The target was the CRISPR-associated protein Cse2 from Marichromatium.

Target sequence: MAKDTQSQDDDQMQEFRDLHARHAALPNGLQAELRRVDHPDTLRDCAGLYRLFPGVRPTDQQLRQAFLLPWCKEVESAQPLAQRCAEHIHERRIIQMARDTAPQDLIAFRRLLIHLHSQAPVGWLEVARLAQFWSDRCKRRFVEDFYLNLYSLDQGDAA

Starting binder sequence: MSEMSLISYLTDLAFDLIDELGGSDEEVEEYVRALMALYRRNPRWGSPAFLEEARREVRRLRRR

Predicted complex (target, then binder):
């Protein structure tokens, strides 16, 4: 039972790793075009999208992944995303993202990744999973994780 | 204030300026670098004068 769930998770993680590699292999011009997209629906006008997902009409889940992917420098990070956000980003941005409706919530989430891109490595595997299951419940869990990490930082006292 | 707090403040400001003046979110790192340089030359924490200088700087960068 647990081993079957782990095997399915491992297959899904490999698909996310493969997507990250396909993006990294794109010509620089296509990578730049994908980075300039500021709305997930505009991705359908980008040639790079169809190289990321060859032979298919990309689903909404795949659009969300392609929207966030250019801002995830590493495949995997040792630190959770919520921890990175708690270290670098004011809580106002986290709360606003969680309160936004689609697609503004995803745009705000991408801004968190862009913010972190110059500060700390962001791991793609965690982001890809969030993008695949993007929902109000997912955002609530992220906010909870953010505050758990923020309060851990506060335990060190600001002397 | 810490450099981390300054970078966070300037990044929030840069996104607010993109919303106000137009532009792409990918440009935010360039804007933060420019705003950091502006702040270091004349540190004025959150002042209206700094905010106006920041707007002028982002407008300048957008014209390039």
């Amino acid at each position: 039972m647990a081993k079957d769930t782990q095997s399915q998770d491992d297959d899904q993680m490999q698909e996310f790793r493969d997507l990250h590699a396909r993006h990294a292999a794109l010509p620089n011009g296509l990578q730049a075009e994908l980075r300039r997209v500021d709305h997930p629906d505009t991705l359908r006008d980008c040639a790079g999208l169809y190289r990321l997902f060859p032979g298919v009409r990309p689903t909404d889940q795949q659009l969300r992944q392609a929207f966030l992917l250019p801002w995830c420098k590493e495949v995997e990070s040792a630190q959770p995303l919520a921890q990175r956000c708690a270290e670098h980003i004011h809580e106002r941005r986290i709360i606003q993202m969680a309160r936004d409706t689609a697609p503004q919530d995803l745009i705000a989430f991408r801004r968190l990744l862009i913010h972190l891109h110059s500060q700390a490595p962001v791991g793609w595997l965690e982001v890809a999973r969030l993008a695949q299951f993007w929902s109000d419940r997912c955002k609530r869990r992220f906010v909870e994780d953010f505050y758990l990490n923020l309060y851990s930082l506060d335990q060190g006292d600001a002397a | 204030m810490s450099e981390m707090s300054l970078i966070s403040y300037l990044t929030d400001l840069a996104f607010d300026l993109i919303d106000e003046l137009g532009g792409s979110d990918e440009e935010v790192e360039e804007y933060v670098r420019a705003l950091m340089a502006l702040y270091r030359r004349n540190p004025r924490w959150g002042s209206p004068a700094f905010l106006e200088e920041a707007r002028r700087e982002v407008r300048r960068l957008r014209r390039r």

All structures and binding effects described here were computed, and it would take experiments to confirm them.

The first round changed the binder's Gly23 to Phe. Judged against the reference, at this point the starting design, the variant's predicted hold on the target was far looser. Gly23 sat in the loop between the first two helices and only grazed the target's Asp38; with Phe there, no reliable bound pose emerged. Glycine permits backbone angles that other residues resist, so the loop may have needed that freedom.

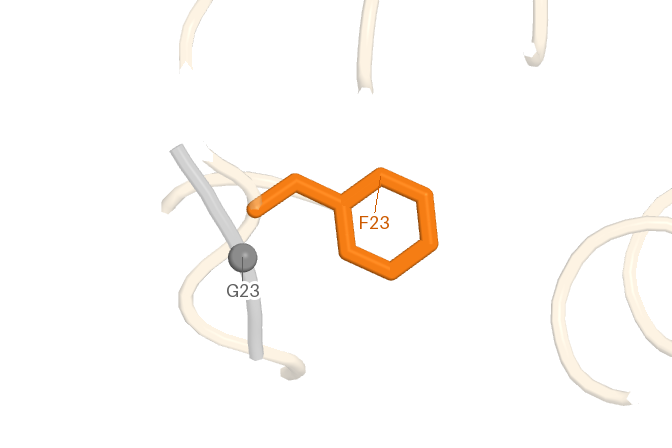
Gly23 to Phe, overlaid on the earlier pose, with old in gray, new in orange and no target residue (blue in these close-ups) near enough to appear. Here and below, any dashes link polar atoms that lie close in one sampled model; the text counts only contacts that most of the models share.

Round two changed Asp25 to Pro, and the binder was predicted to bind far worse. At the start of the second helix, Asp25 had packed against the target's Arg111 and formed a salt bridge with it. Its backbone also hydrogen-bonded to the target's Asp38, despite their like charges. Proline has neither a charge nor a backbone NH, which may explain why the model could not place this variant convincingly.

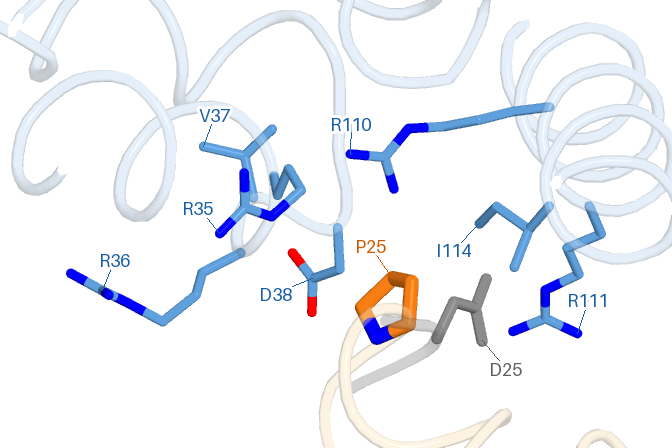
Asp25 to Pro, with target residues including Asp38, Arg110 and Arg111.

In round three, Glu26 became Asp, and predicted binding moved in neither direction. Glu26, in the second helix, had rested against the target's Arg36 and Trp71, whereas the shorter Asp lay against Arg35 and Arg36. One set of packing partners apparently served about as well as the other, and the reference kept Glu.

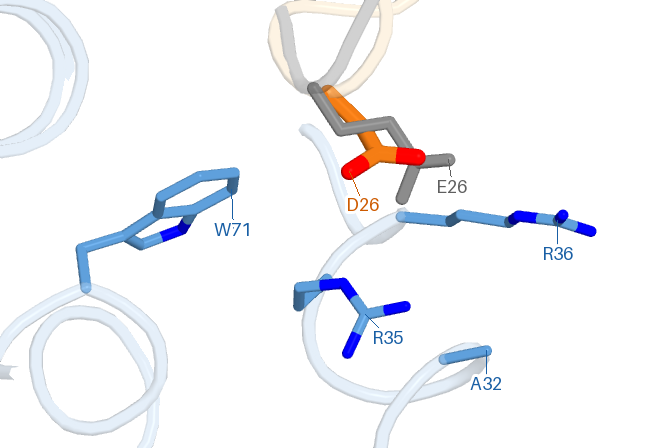
Glu26 to Asp, with the target's Arg35, Arg36 and Trp71.

Round four combined Ser8 to Glu with Phe15 to Val, both in the first helix. Predicted affinity fell sharply. Ser8 had hydrogen-bonded to the backbone of the target's His88, and Phe15 had packed against its Arg111 and Ile114. The variant had no dependable pose. Glutamate might have crowded the first site, or valine might have underfilled the second, but the pair could not separate these effects.

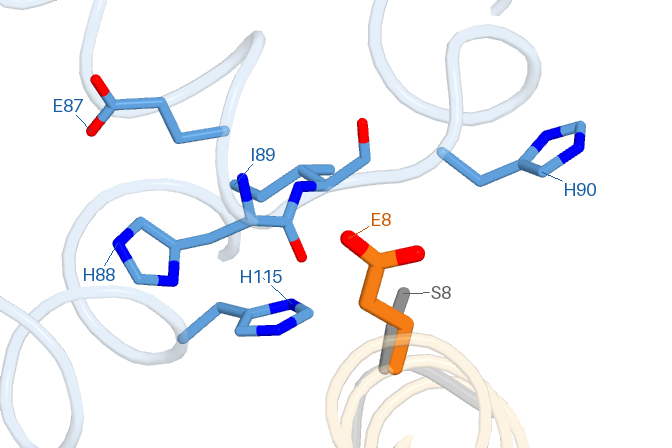
Ser8 to Glu, overlaid on the earlier pose, with target residues including His88, His90 and His115.

Round five changed Asp25 to Tyr, and the modelled hold on the target was much weaker than the reference's. No credible pose replaced the one in which Asp25 had met the target's Arg111 and Asp38. Tyrosine kept the backbone NH that proline had lacked, so the two results together suggested that the small, acidic side chain itself mattered.

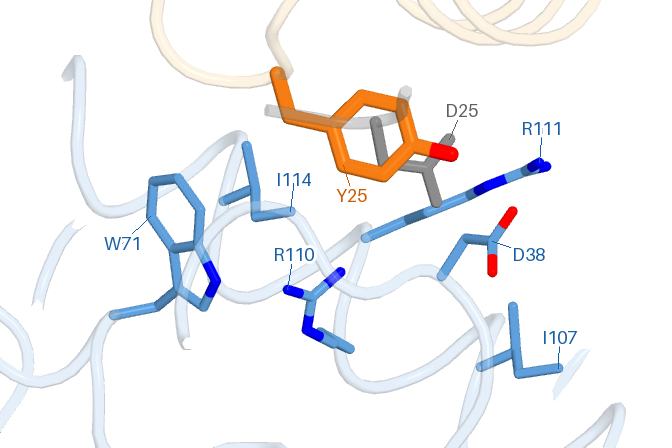
Asp25 to Tyr, with target residues including Asp38, Trp71 and Arg111.

In round six, the binder carried Met4 to Glu and Asp12 to Leu, and was expected to bind far worse. Along the first helix, Met4 had leaned on the target's His88, while Asp12 had formed salt bridges with Arg92 and Arg93 and a backbone hydrogen bond to Arg93. The variant could not be positioned reliably. Losing an acid opposite those arginines was a plausible cause, though neither change was tested alone.

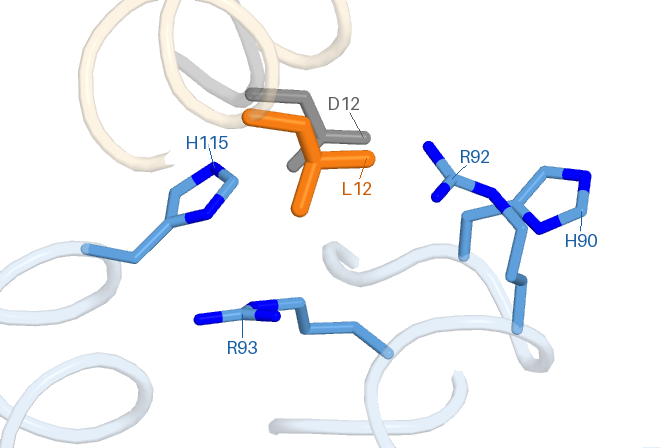
Asp12 to Leu, with the target's His90, Arg92, Arg93 and His115.

Round seven changed Glu29 to Ala, and computed binding dropped steeply. This second-helix glutamate had only brushed the target's His117 and Ser118, yet the variant had no trustworthy pose. Such faint contacts did not explain so large an effect.

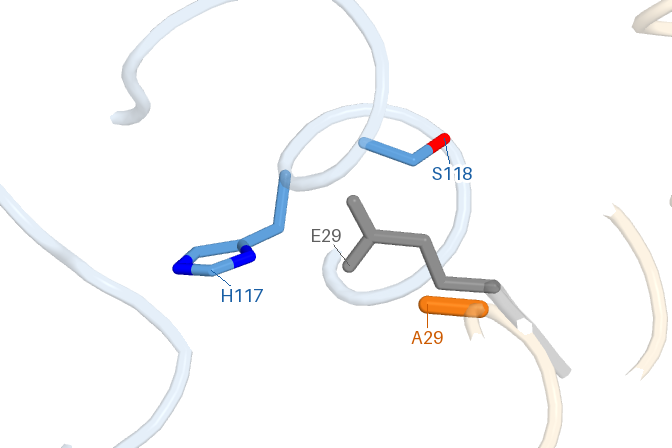
Glu29 to Ala, with the target's His117 and Ser118.

Round eight changed Ser8 to Ala, and predicted affinity went up. Serine's hydrogen bond to the backbone of the target's His88 gave way to alanine packing against His90, and the binder's Asp12 gained a hydrogen bond to that same histidine. Alanine favors helices and has no hydroxyl to satisfy when buried, so it may have let the first helix settle more comfortably. This variant became the reference.

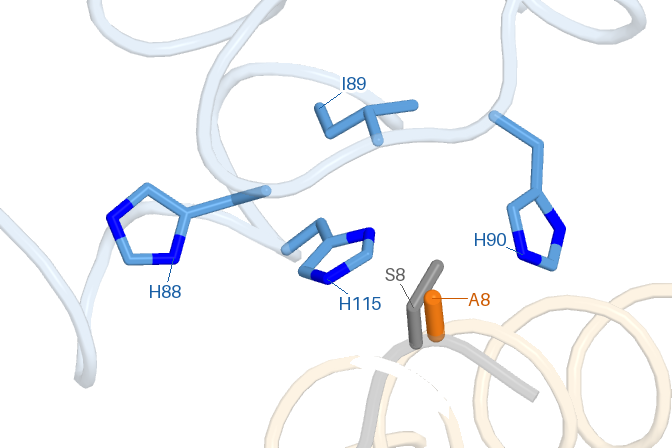
Ser8 to Ala, with the target's His88, Ile89, His90 and His115.

Round nine paired Ala8 to Ser with Arg33 to Glu. Against the new reference, the predicted hold was looser. The restored serine only skimmed the target's His88, Ile89, His90 and His115, and both the packing on His90 and the hydrogen bond from the binder's Asp12 were gone. Binder position 33 had no lasting target contact with either residue. The result fitted a preference for Ala8, although the charge reversal could also have contributed.

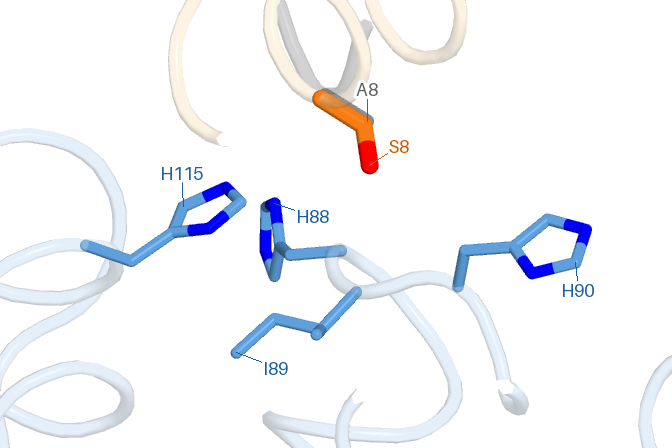
Ala8 to Ser, with the target's His88, Ile89, His90 and His115.

In round ten, Ser5 became Arg, and the binder was predicted to bind like the reference. Both side chains, near the start of the first helix, made only glancing contact with the target's His90. The added length and charge found no partner, and Ser5 stayed.

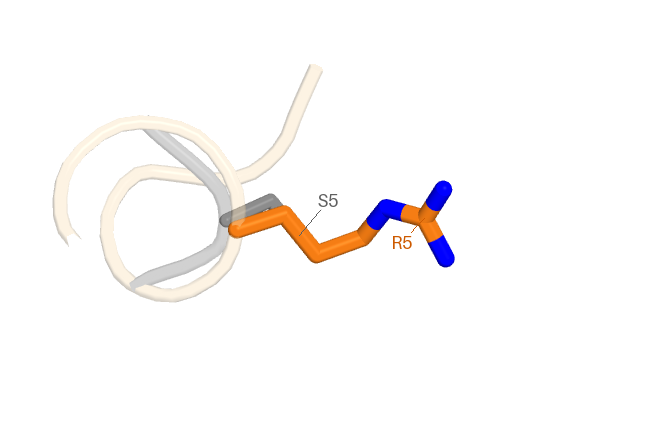
Ser5 to Arg, with no target residue near enough to be drawn.

Round eleven changed Glu27 to Asp, with no clear shift in computed binding. Neither acid kept up a contact with the target from this second-helix position, consistent with a shortening that made little difference. The change was not kept.

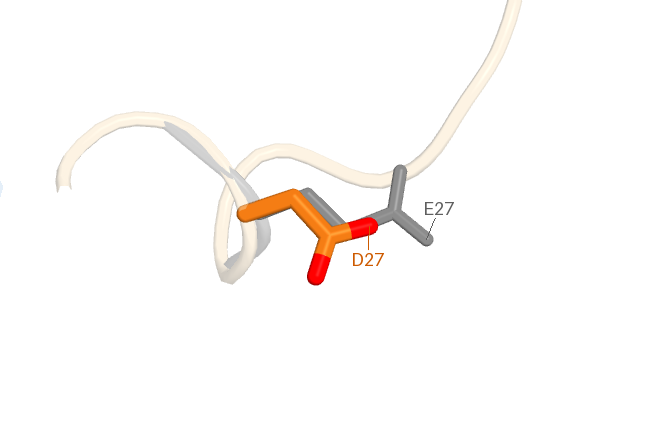
Glu27 to Asp, with no target residue close enough to show.

Round twelve changed Ala8 to Leu, and predicted affinity went far down. Instead of packing against the target's His90, the residue made a backbone hydrogen bond to Gln96 in a different pose. The binder also lost the contacts of its Met4, Asp12 and Glu26 with the target's His88, His90 and Arg36, respectively. A site that suited a methyl group apparently had no room for leucine.

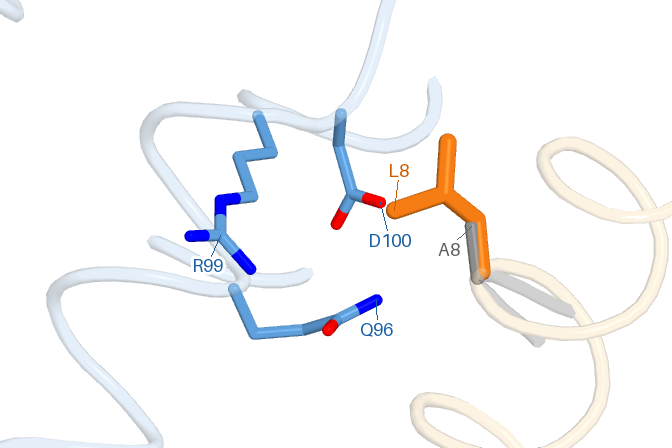
Ala8 to Leu, with the old binder overlaid on the new pose beside the target's Gln96, Arg99 and Asp100.

Round thirteen changed Glu26 to Ala, and the modelled hold on the target was firmer than the reference's. Glutamate had packed against the target's Arg36 and Trp71, and alanine retained the contact with Trp71. Neither Glu nor Asp had formed a salt bridge here, so a small nonpolar residue may have supplied the useful packing without the cost of partly burying a charge. Ala26 joined Ala8 in the reference.

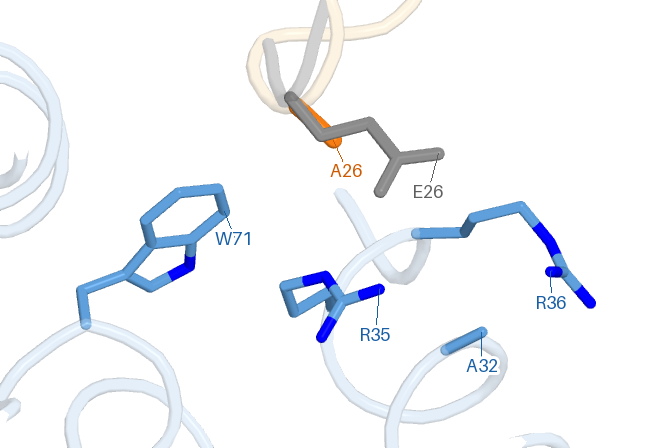
Glu26 to Ala, with the target's Ala32, Arg35, Arg36 and Trp71.

Round fourteen tried Ser5 to Arg on this updated design, and the variant was expected to bind about as well as the reference. Neither residue held a consistent target contact. The hydrogen bond between the binder's Asp12 and the target's His90 disappeared without evident cost, suggesting that it was not essential by itself. Ser5 remained.

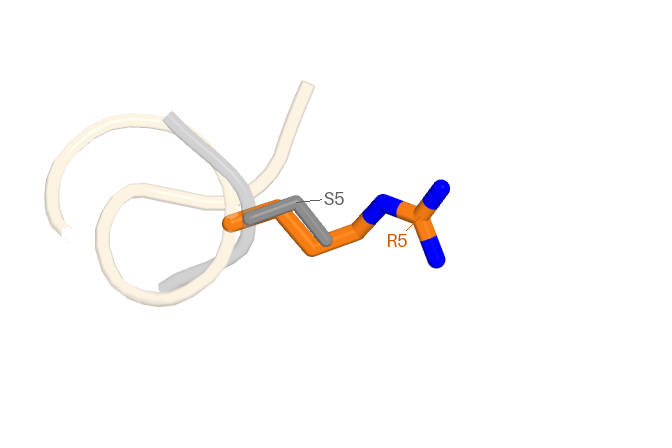
Ser5 to Arg, with no target residue within drawing range.

Round fifteen combined Glu27 to Asp with Arg63 to Phe, and predicted binding moved upward. Where Glu27 had lacked a regular partner, Asp27 formed a salt bridge with the target's Arg36. Binder position 63, in the third helix, had no persistent target contact before or after. The new bridge offered an appealing explanation, but Asp27 alone had made no difference before Ala26 was present. The gain could have depended on that neighbor or on Phe63, so neither change could take sole credit. Both entered the reference.

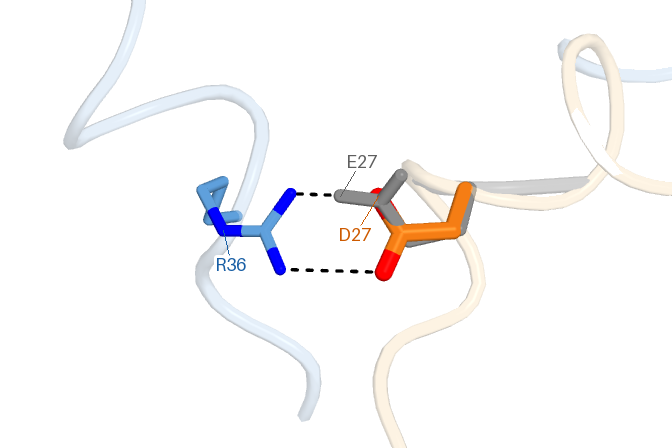
Glu27 to Asp, with the target's Arg36.

Round sixteen changed Ile7 to Leu and Thr11 to Ser in the first helix, and predicted affinity went down. Leu7 packed against the target's Gln119 as isoleucine had. Ser11 kept threonine's contact with the target's His115 and even added a hydrogen bond to it. The contacts thus gave no clear reason for the decline, though one or both of the original beta-branched side chains may have fitted more closely. The pair was set aside.

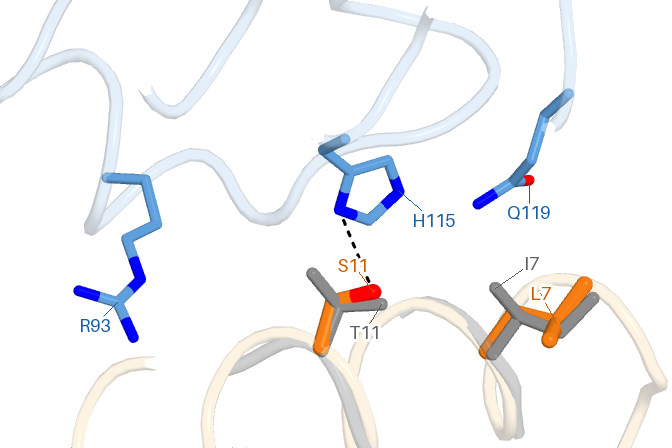
Ile7 to Leu and Thr11 to Ser, with the target's Arg93, His115 and Gln119.

In round seventeen, Met4 became Pro, and the predicted hold was neither firmer nor looser than the reference's. Methionine's packing against the target's His88 was lost, and proline made no stable contact in its place. That packing therefore seemed dispensable, and proline is often tolerated in the first turn of a helix. The reference retained Met4.

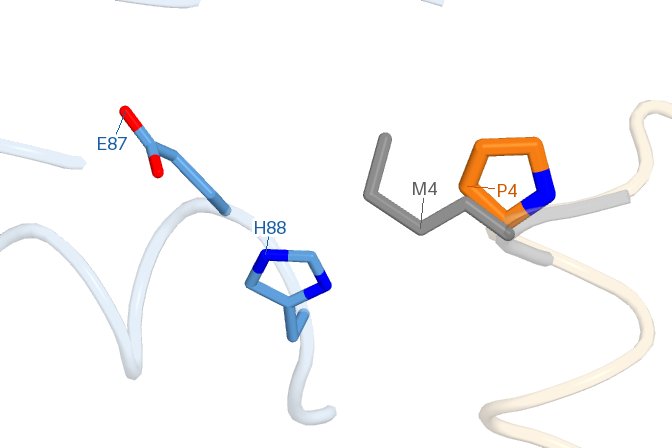
Met4 to Pro, with the target's Glu87 and His88.

In round eighteen, the binder carried Tyr9 to Gln and Thr11 to Glu, and was predicted to bind far worse. Tyr9 had just reached the target's His90, while Thr11 had sat against His115. No convincing pose remained. A longer, charged residue may have fitted poorly at position 11, but removing the aromatic ring at position 9 could also have mattered.

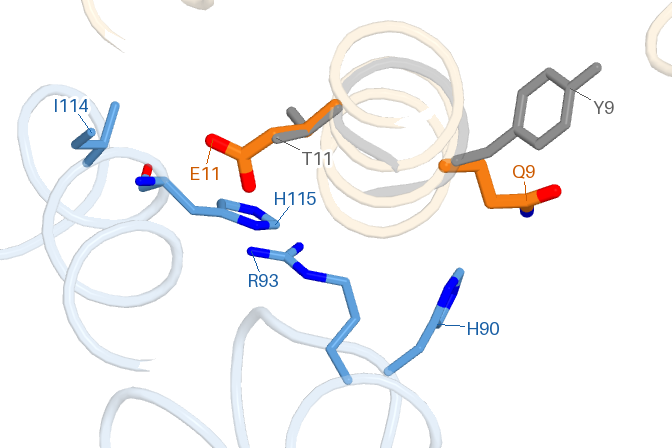
Tyr9 to Gln and Thr11 to Glu, overlaid on the earlier pose, with the target's His90, Arg93, Ile114 and His115.

Round nineteen changed Asp19 to Tyr, and computed binding fell a long way. Asp19, late in the first helix, had formed a salt bridge with the target's Arg111, whereas tyrosine made no sustained target contact. As at binder position 25, an aromatic ring seemed a poor substitute for an acid facing this arginine.

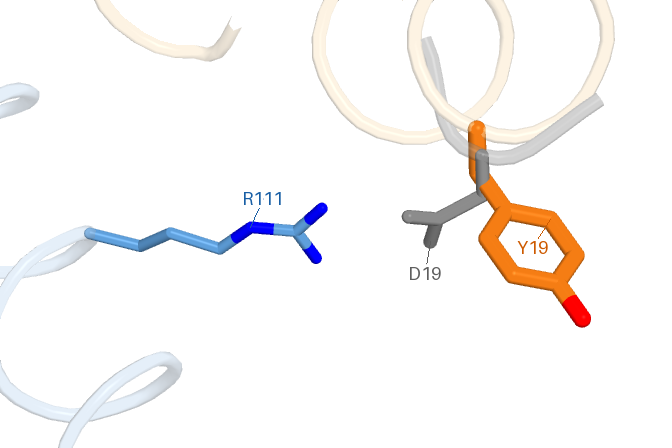
Asp19 to Tyr, with the target's Arg111.

The best design overall was the reference from round fifteen, carrying Ser8 to Ala, Glu26 to Ala, Glu27 to Asp and Arg63 to Phe. It had a confidently modelled interface and was predicted to bind far better than the starting design.

Final binder sequence: MSEMSLIAYLTDLAFDLIDELGGSDADVEEYVRALMALYRRNPRWGSPAFLEEARREVRRLRFR

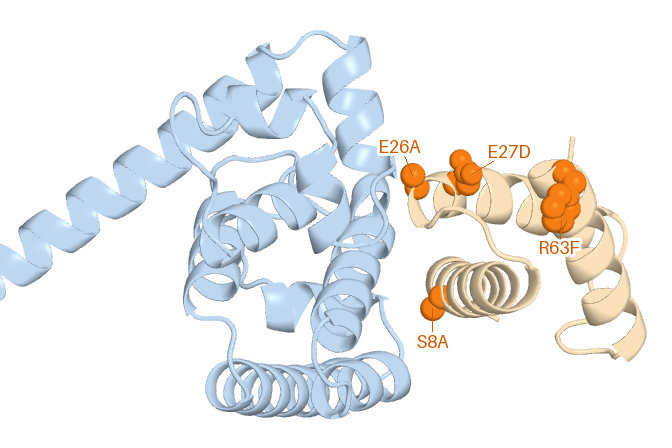
The whole final complex, with the target in pale blue, the binder in pale orange and side chains that differ from the start as orange spheres.

Against this target, the predictions favored a binder that met exposed arginines with acids. The clearest cases were the binder's Asp19 and Asp25, both paired with the target's Arg111. With less direct evidence, they also favored Asp12 opposite the target's Arg92 and Arg93, and Asp27 opposite Arg36. The binder's Glu29, which hydrogen-bonded to the target's His117 in the final model, was also worth keeping.

Among these charges, the predictions favored small nonpolar side chains at binder positions 8 and 26, with Ala8 against the target's His90 and Ala26 against its Trp71 and Arg36. The binder's Ile7, Thr11 and Phe15 packed against the target's Gln119, His115 and the Arg93, Arg111 and Ile114 patch, respectively, and seemed best left alone, though they were changed only in pairs. The loop did best with Gly23, next to the binder's Ser24, which hydrogen-bonded to the target's Asp38. Binder positions 4 and 5 allowed some freedom. The predictions argued against adding bulk at binder positions 8 or 23, and against giving up the acids at 19, 25 or 29.